# Minibinder variants against the ascorbate-specific PTS system EIIA component

The target was the ascorbate-specific PTS system EIIA component from Bacilli.

Target sequence: MLQGLLLEEDIQFEDKVENWEDAIRLVAHPLLRKGKIEESYITAMIQNVKENGPFIHIGDHLALPHSRPEDGVREKGMSLLKLSEPINLLNDPEHPISVFICLAASDNTTHLNALISLTKILSKKENLKALLESTTVDTVSQVLKGE

Starting binder: QKKKDSSIAAKILGIILGFFLGPYHKKVEKLSEFFAEEFTEEEVLEIAEEFKKKDLSAESLIKAIRKVAEKHDREDAEELIEEIEEILEEAKKQ

The predicted pose of the binder on its target:
């Protein structure tokens, strides 16, 4: 999926989280556990949103947490968190999120390719809808393979 | 002329450009709005692919926009270039 960056084991489903910061910590946790990112990368992703607003909100309920490689990326990776109950980014009801896709890119080429691949897949309304309605890893995998 | 619903392509392109053309900050939303308002989703993807081929600079973005605007026979190409240049100039002041 997404040129091998997103593994099925790094797809998580949860009913709800306490706050938007915990959603970012949770989506990033598989990459942290595997040593692909440092704690500082998670801190940077949260701080980016606090300082710059909800720029990671890219769809109706879709957010793309990310930061720069120097903030703590050791190895490229991607992870996904689907929430049954949306959480409001920055506690702002105009920014409800139910799908978080975390991107850790070690270099510019990986970053661009992953984002362009996501764009091609999710620009199709049926794919975005299927992702937002997904309840299984298989559904997420099929959407993000471009099927 | 009617703005389509929120464009994921435009928002992701704004993130790409915010990443390479300056620090993550307020300009990502302004870039995303520019691309969502002024280009179709097809044009946005073409701009992203052209930008990827180059050295990821402000000049490369301008060239990518011009090339795609010309491909689609856009009469407003120079207005678009002026608008993006203004956005990019504001980014450099930080």

All structures and effects on binding came from computational prediction, not from measurement.

## Ile15 to Gly, Phe19 to Met

The starting binder was the first template, the design to beat. In its first helix, Gly replaced Ile15, which touched target His66, and Met replaced Phe19, which lay against target Arg68, Pro69 and His111. The variant scored below the template. Met19 kept a backbone hydrogen bond to Arg68 and traded Pro69 for His66 and Ser67, while Gly15 hardly reached His66. Lost bulk or a floppier helix may have been responsible.

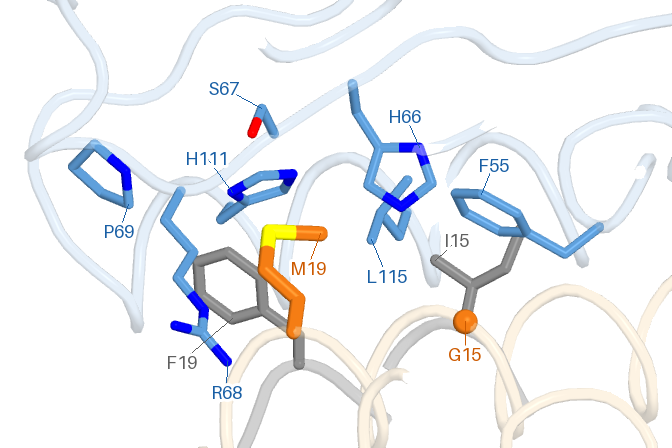
Phe19 to Met and Ile15 to Gly (old side chains gray, new orange), with target residues including His66, Arg68 and His111 in blue. Each close-up shows one of several predicted models, with close polar atoms joined by dashes; the description keeps to bonds found in a majority of the models.

## Ile16 to Arg, Leu45 to His

Binder Ile16, resting on target Leu112 and Leu115, became Arg, and Leu45, on target Thr119, became His. Predicted affinity fell. Arg16 still met both leucines, but His45 only grazed Thr119, and binder Glu49 lost its salt bridge to target Lys120. A charge probably suited the leucine patch poorly.

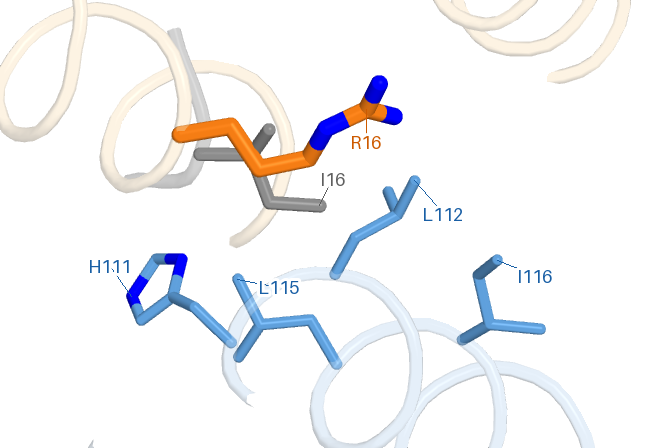
Ile16 to Arg beside target Leu112 and Leu115.

## Glu41 to Phe, Glu49 to Asp

In the binder's third helix, Phe replaced Glu41, hydrogen-bonded to target Ser123, and Asp replaced Glu49, paired with target Lys120. This was a poorer predicted binder. Phe41 still touched Ser123, but both polar links disappeared, presumably because Phe lacks a polar group and Asp was too short.

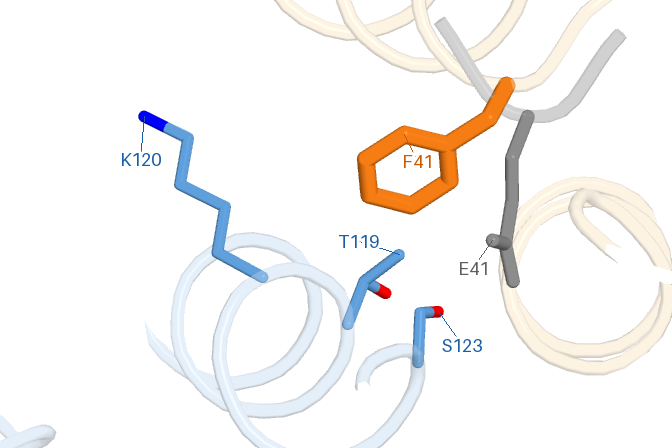
Glu41 to Phe near target Thr119, Lys120 and Ser123.

## Phe19 to Tyr, Gly22 to Pro

Binder Phe19, against target Arg68, Pro69 and His111, became Tyr, and loop residue Gly22, which brushed Arg68, became Pro. Predicted affinity rose sharply, making this the new template. Tyr19 kept the same partners and Pro22 had no lasting contact, but binder His25 now reached target Phe55, and binder Glu29 target Pro54. Proline may have stiffened the loop favorably, although neither replacement was tested alone.

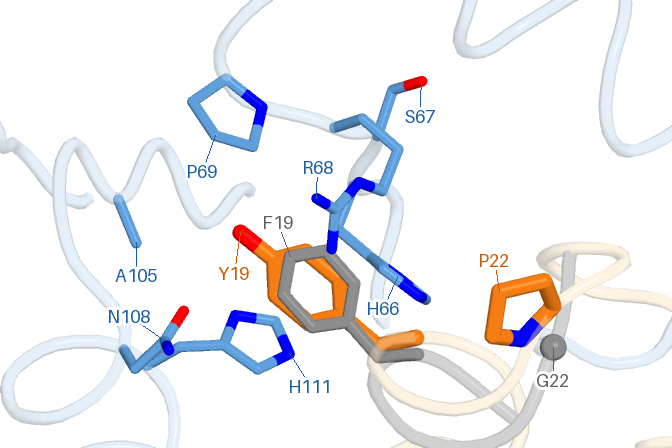
Phe19 to Tyr and Gly22 to Pro with target Arg68, Pro69 and His111.

## Lys11 to Glu, Tyr19 to Phe, Glu49 to Leu

Binder Lys11, on target Ile58, became Glu; Tyr19, on target Arg68, Pro69 and His111, reverted to Phe; and Glu49, on target Ile116 and Lys120, became Leu. The variant scored far below the template. Glu11 hydrogen-bonded to the backbone of target Gly59 and Phe19 kept its partners. However, the Lys120 salt bridge and several other third-helix contacts vanished, suggesting that this helix had loosened.

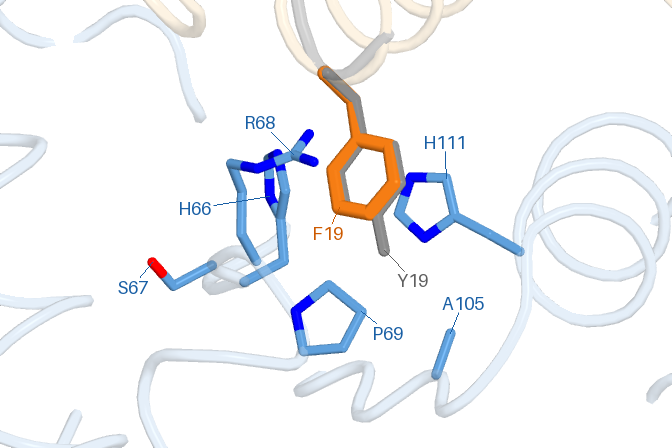
Tyr19 to Phe with target Arg68, Pro69 and His111.

## His25 to Ile, Ile65 to Met

Ile replaced binder loop residue His25, which hydrogen-bonded to target Asn48 and touched target Phe55, and Met replaced Ile65, outside the interface. The pair was predicted to destabilize the complex. Ile25 met only target Asn52, and binder Tyr24 left target Arg68. The loss of histidine's polar ring was the likelier cause.

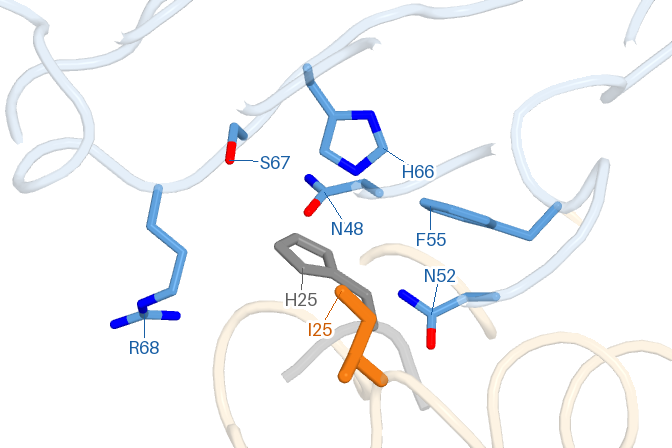
His25 to Ile near target Asn48, Asn52 and Phe55.

## Ala9 to Glu, Ile16 to Val

Binder Ala9, just reaching target Thr119 and Ser123, became Glu, and Ile16, on target Leu112 and Leu115, became Val. Predicted affinity fell steeply. Glu9 lay against Thr119 and Ser123, and Val16 kept both leucines, but binder Ile8 lost target Gly59 and binder Ile12 lost target Leu118. Added bulk at one site and less at the other may have tilted the first helix.

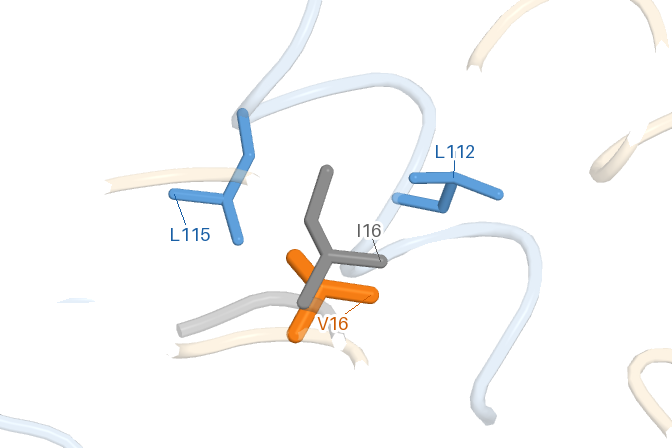
Ile16 to Val beside target Leu112 and Leu115.

## Tyr24 to Ile, Glu41 to Tyr

Ile replaced binder Tyr24, which leaned on target Arg68, and Tyr replaced Glu41, the hydrogen-bond partner of target Ser123. The result was a much poorer predicted binder. Ile24 made no lasting contact, and Tyr41 touched Ser123 without bonding to it. Losing either that bond or the aromatic ring against arginine could have mattered.

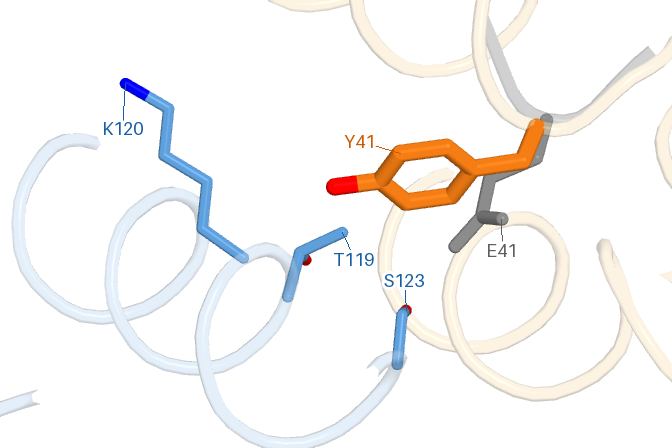
Glu41 to Tyr near target Thr119, Lys120 and Ser123.

## Phe20 to Leu, His25 to Val

Binder Phe20, spanning target Asn108, His111 and Leu112, became Leu, and His25, on target Asn48 and Phe55, became Val. These replacements were predicted to destabilize the complex greatly. Leu20 retained only Asn108, and Val25 had no steady partner. The smaller side chains apparently could not cover what the rings had.

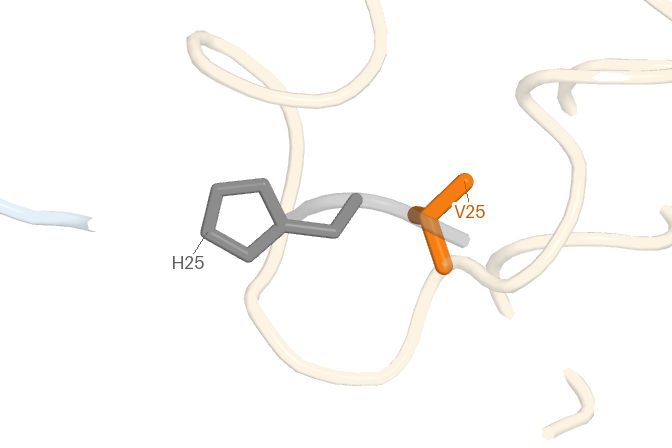
His25 to Val, with the old binder overlaid on the new pose and no target residue near enough to draw.

## Ile8 to Val, Tyr19 to Phe, Glu29 to Lys

Binder Ile8, on target Gly59 and Leu122, became Val; Tyr19, on target Arg68, Pro69 and His111, became Phe; and Glu29, on target Pro54 and Phe55, became Lys. This scored far below the template. Val8 touched target Leu122 and Ser123, Phe19 kept only Arg68, and Lys29 disengaged. Binder Tyr24 and His25 also lost contacts, so the charge reversal may have unsettled the neighboring loop.

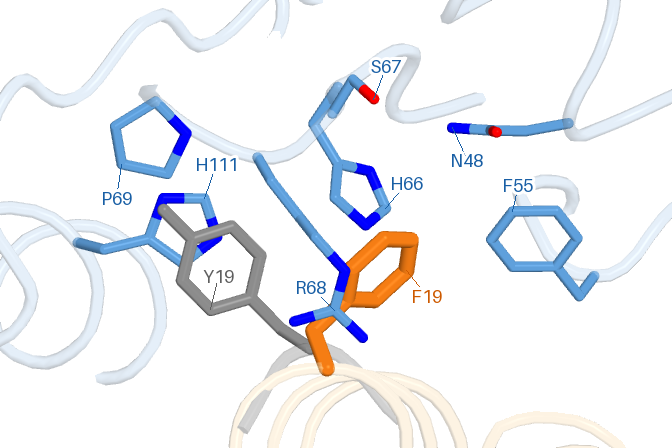
Tyr19 to Phe with target His66, Arg68, Pro69 and His111.

## Ile12 to Asn, Tyr24 to Gln

Asn replaced binder Ile12, nestled among target Ile58, Leu115, Leu118 and Thr119, and Gln replaced Tyr24, on target Arg68. A large fall in predicted affinity followed. Asn12 hydrogen-bonded to Thr119 but gave up the hydrophobic partners, and Gln24 scarcely reached Arg68. The new bond probably could not repay the lost packing.

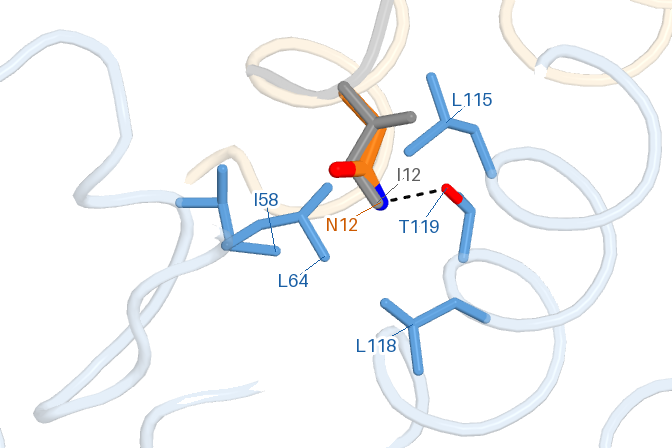
Ile12 to Asn among target Ile58, Leu115, Leu118 and Thr119.

## Ala48 to Val, Phe51 to Tyr, Lys52 to Gly

In the binder's third helix, Ala48, on target Ile116, became Val; Phe51, without a steady partner, became Tyr; and Lys52, touching target Leu112 and hydrogen-bonded to Asn113, became Gly. The variant scored above the template and succeeded it. Val48 stayed on Ile116, Tyr51 made no lasting contact, and Gly52 only skimmed Leu112. Valine may have fitted more snugly, but the contacts did not explain the gain.

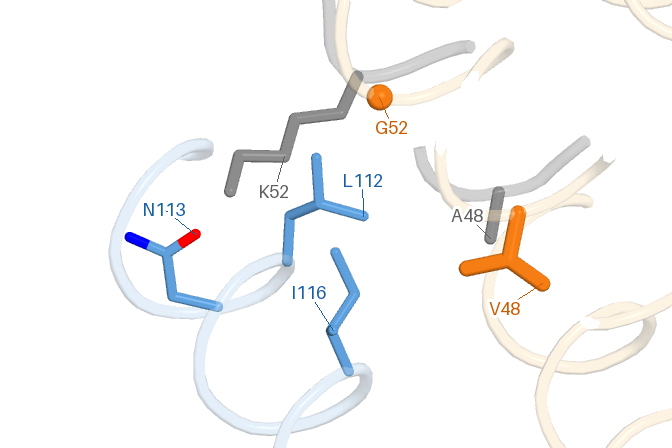
Lys52 to Gly and Ala48 to Val with target Leu112, Asn113 and Ile116.

## Ile8 to Val, His25 to Ile, Glu29 to Leu

Binder Ile8, on target Gly59 and Leu122, became Val; His25, on target Asn48 and Phe55, became Ile; and Glu29, on target Pro54 and Phe55, became Leu. This was a far poorer predicted binder. Val8 kept only Leu122, Leu29 held both partners, and Ile25 again shifted to target Asn52 as binder Tyr24 left target Arg68. That recurring pattern suggested that His25 helped seat the loop.

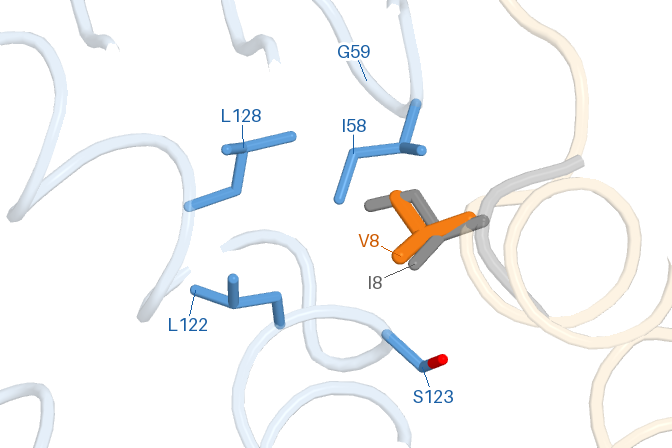
Ile8 to Val near target Gly59, Leu122 and Leu128.

## Ile16 to Met, Glu78 to Leu

Met replaced binder Ile16, on target Leu112 and Leu115, and Leu replaced Glu78, outside the interface. The pair was predicted to stabilize the complex and entered the template. Met16 kept both leucines and added target Ile116. Binder Tyr19 gained a hydrogen bond to target Asn108, while binder Phe20 lost target Asn108 and His111. The longer, flexible methionine plausibly filled the hydrophobic patch better, though Leu78 may have contributed.

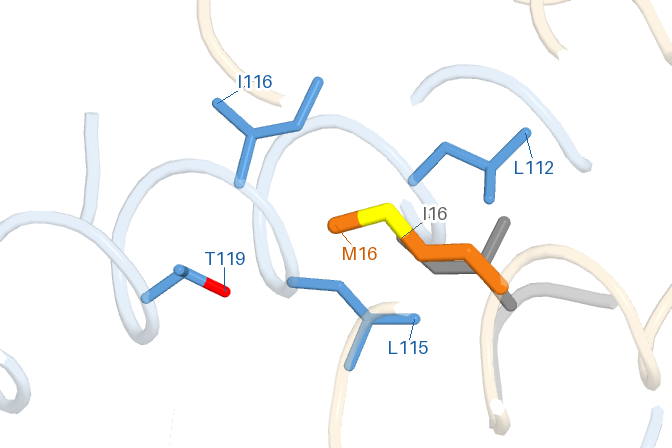
Ile16 to Met with target Leu112, Leu115 and Ile116.

## His25 to Gln, Glu29 to Asn

Binder His25, hydrogen-bonded to target Asn48 and touching Phe55, became Gln, and Glu29, touching target Pro54 and bonded to the Phe55 backbone, became Asn. Predicted affinity fell markedly. Gln25 moved to target Asn52, Asn29 merely touched Phe55, and both hydrogen bonds were gone. Polarity alone seemed insufficient without the original shape and reach.

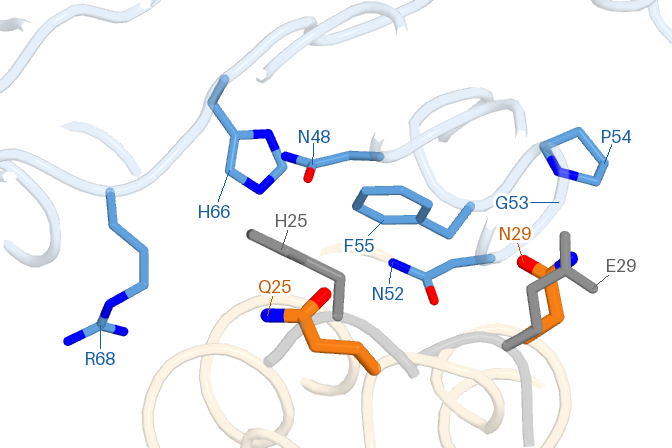
His25 to Gln and Glu29 to Asn with target Asn48, Asn52, Pro54 and Phe55.

## Ile8 to Val, Ser32 to Ala

Val replaced binder Ile8, now on target Gly59, Leu122 and Leu128, and Ala replaced Ser32, which had no steady partner. The variant scored about level with the template, which was retained. Val8 held only Leu122, suggesting that the other contacts were dispensable.

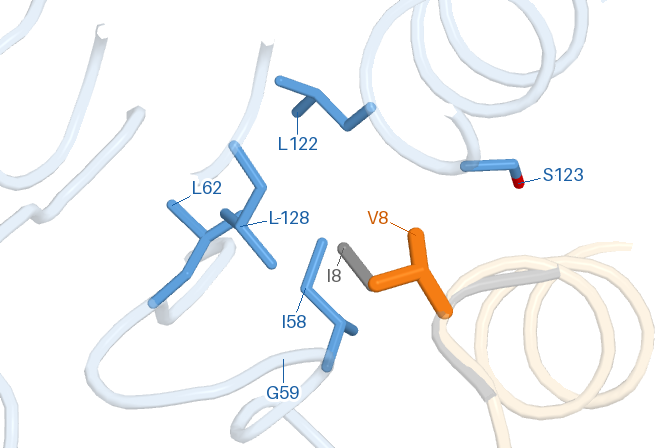
Ile8 to Val beside target Gly59, Leu122 and Leu128.

## Ser6 to Leu, Ile8 to Val, Ile47 to Val

Binder Ile8, on the same target residues, again became Val, while Ser6 and Ile47, both without lasting contacts, became Leu and Val. Predicted affinity was essentially unchanged, and the template stayed. Val8 again kept Leu122, and the other replacements probably mattered little because neither engaged the target.

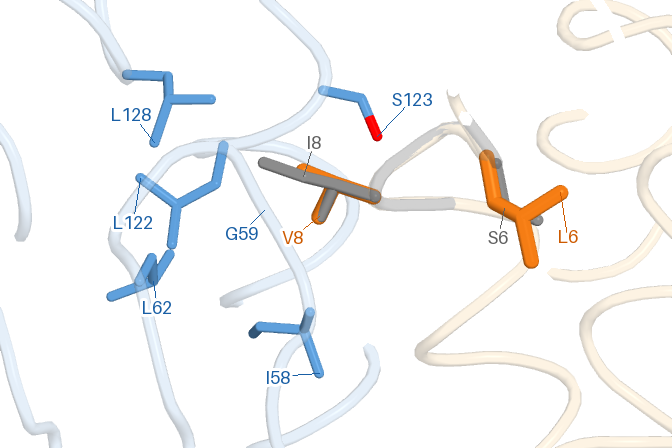
Ile8 to Val and Ser6 to Leu with target Gly59, Leu122 and Leu128.

## Ile8 to Val, Glu37 to Gln

Val replaced binder Ile8, on target Gly59, Leu122 and Leu128, and Gln replaced Glu37, outside the interface. The variant was neither superior nor inferior by the score and was not adopted. Val8 touched only Leu122, and Gln37 found no partner. This repeated tolerance suggested that the earlier large losses involving Val8 arose mainly from its companion replacements.

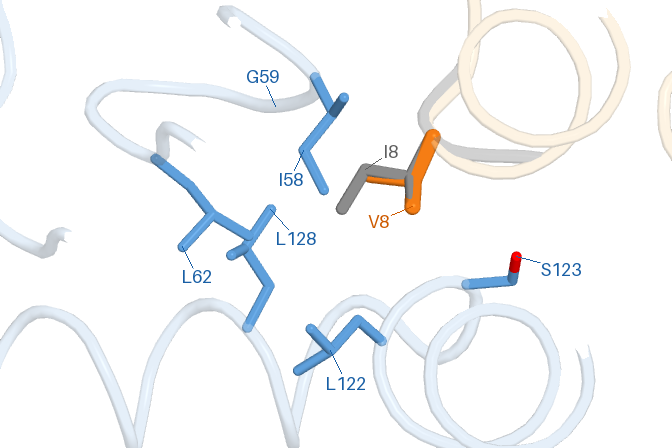
Ile8 to Val with target Ile58, Gly59, Leu122 and Leu128.

## Final design and what the predictions favored

The best design scored far above the start. It carried Ile16 to Met, Phe19 to Tyr, Gly22 to Pro, Ala48 to Val, Phe51 to Tyr, Lys52 to Gly and Glu78 to Leu.

Final binder: QKKKDSSIAAKILGIMLGYFLPPYHKKVEKLSEFFAEEFTEEEVLEIVEEYGKKDLSAESLIKAIRKVAEKHDREDALELIEEIEEILEEAKKQ

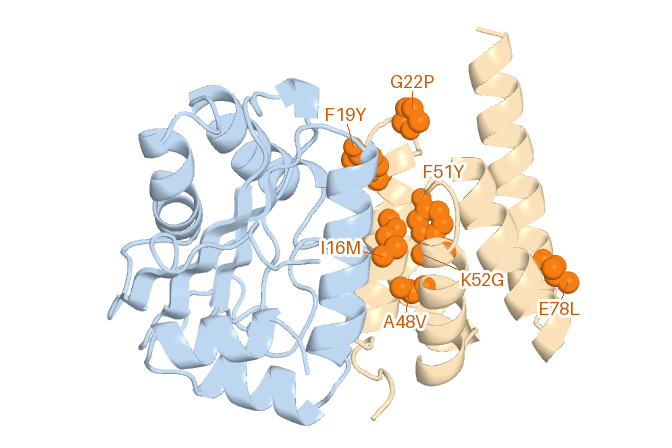
The final complex, with the target pale blue, the binder pale orange and side chains changed from the start as orange spheres.

Because replacements came in groups, preferences at single positions remained inferences. The predictions favored a hydrophobic face on the binder's first helix, with Ile12 against target Ile58, Leu115 and Leu118, Ile15 on target His66, and Met16 across target Leu112, Leu115 and Ile116. Binder position 8 accepted Ile or Val. Aromatic rings were favored further along, with Tyr19 against target Arg68 and His111, Phe20 on target Leu112, and Tyr24 on target Arg68, following Pro22 in the loop.

Around target Asn48, Pro54 and Phe55, the predictions favored the hydrogen bonds and shapes of binder His25 and Glu29; every variant replacing either scored lower. The favored third helix set Val48 and, in the final model, Tyr51 against target Ile116, with Glu49 long enough to pair with target Lys120. The predictions disfavored variants that put polar or charged side chains at binder positions 12 or 16, shrank positions 15, 16 or 20, removed the ring at 24, placed an aromatic at 41, or broke the Glu49 salt bridge.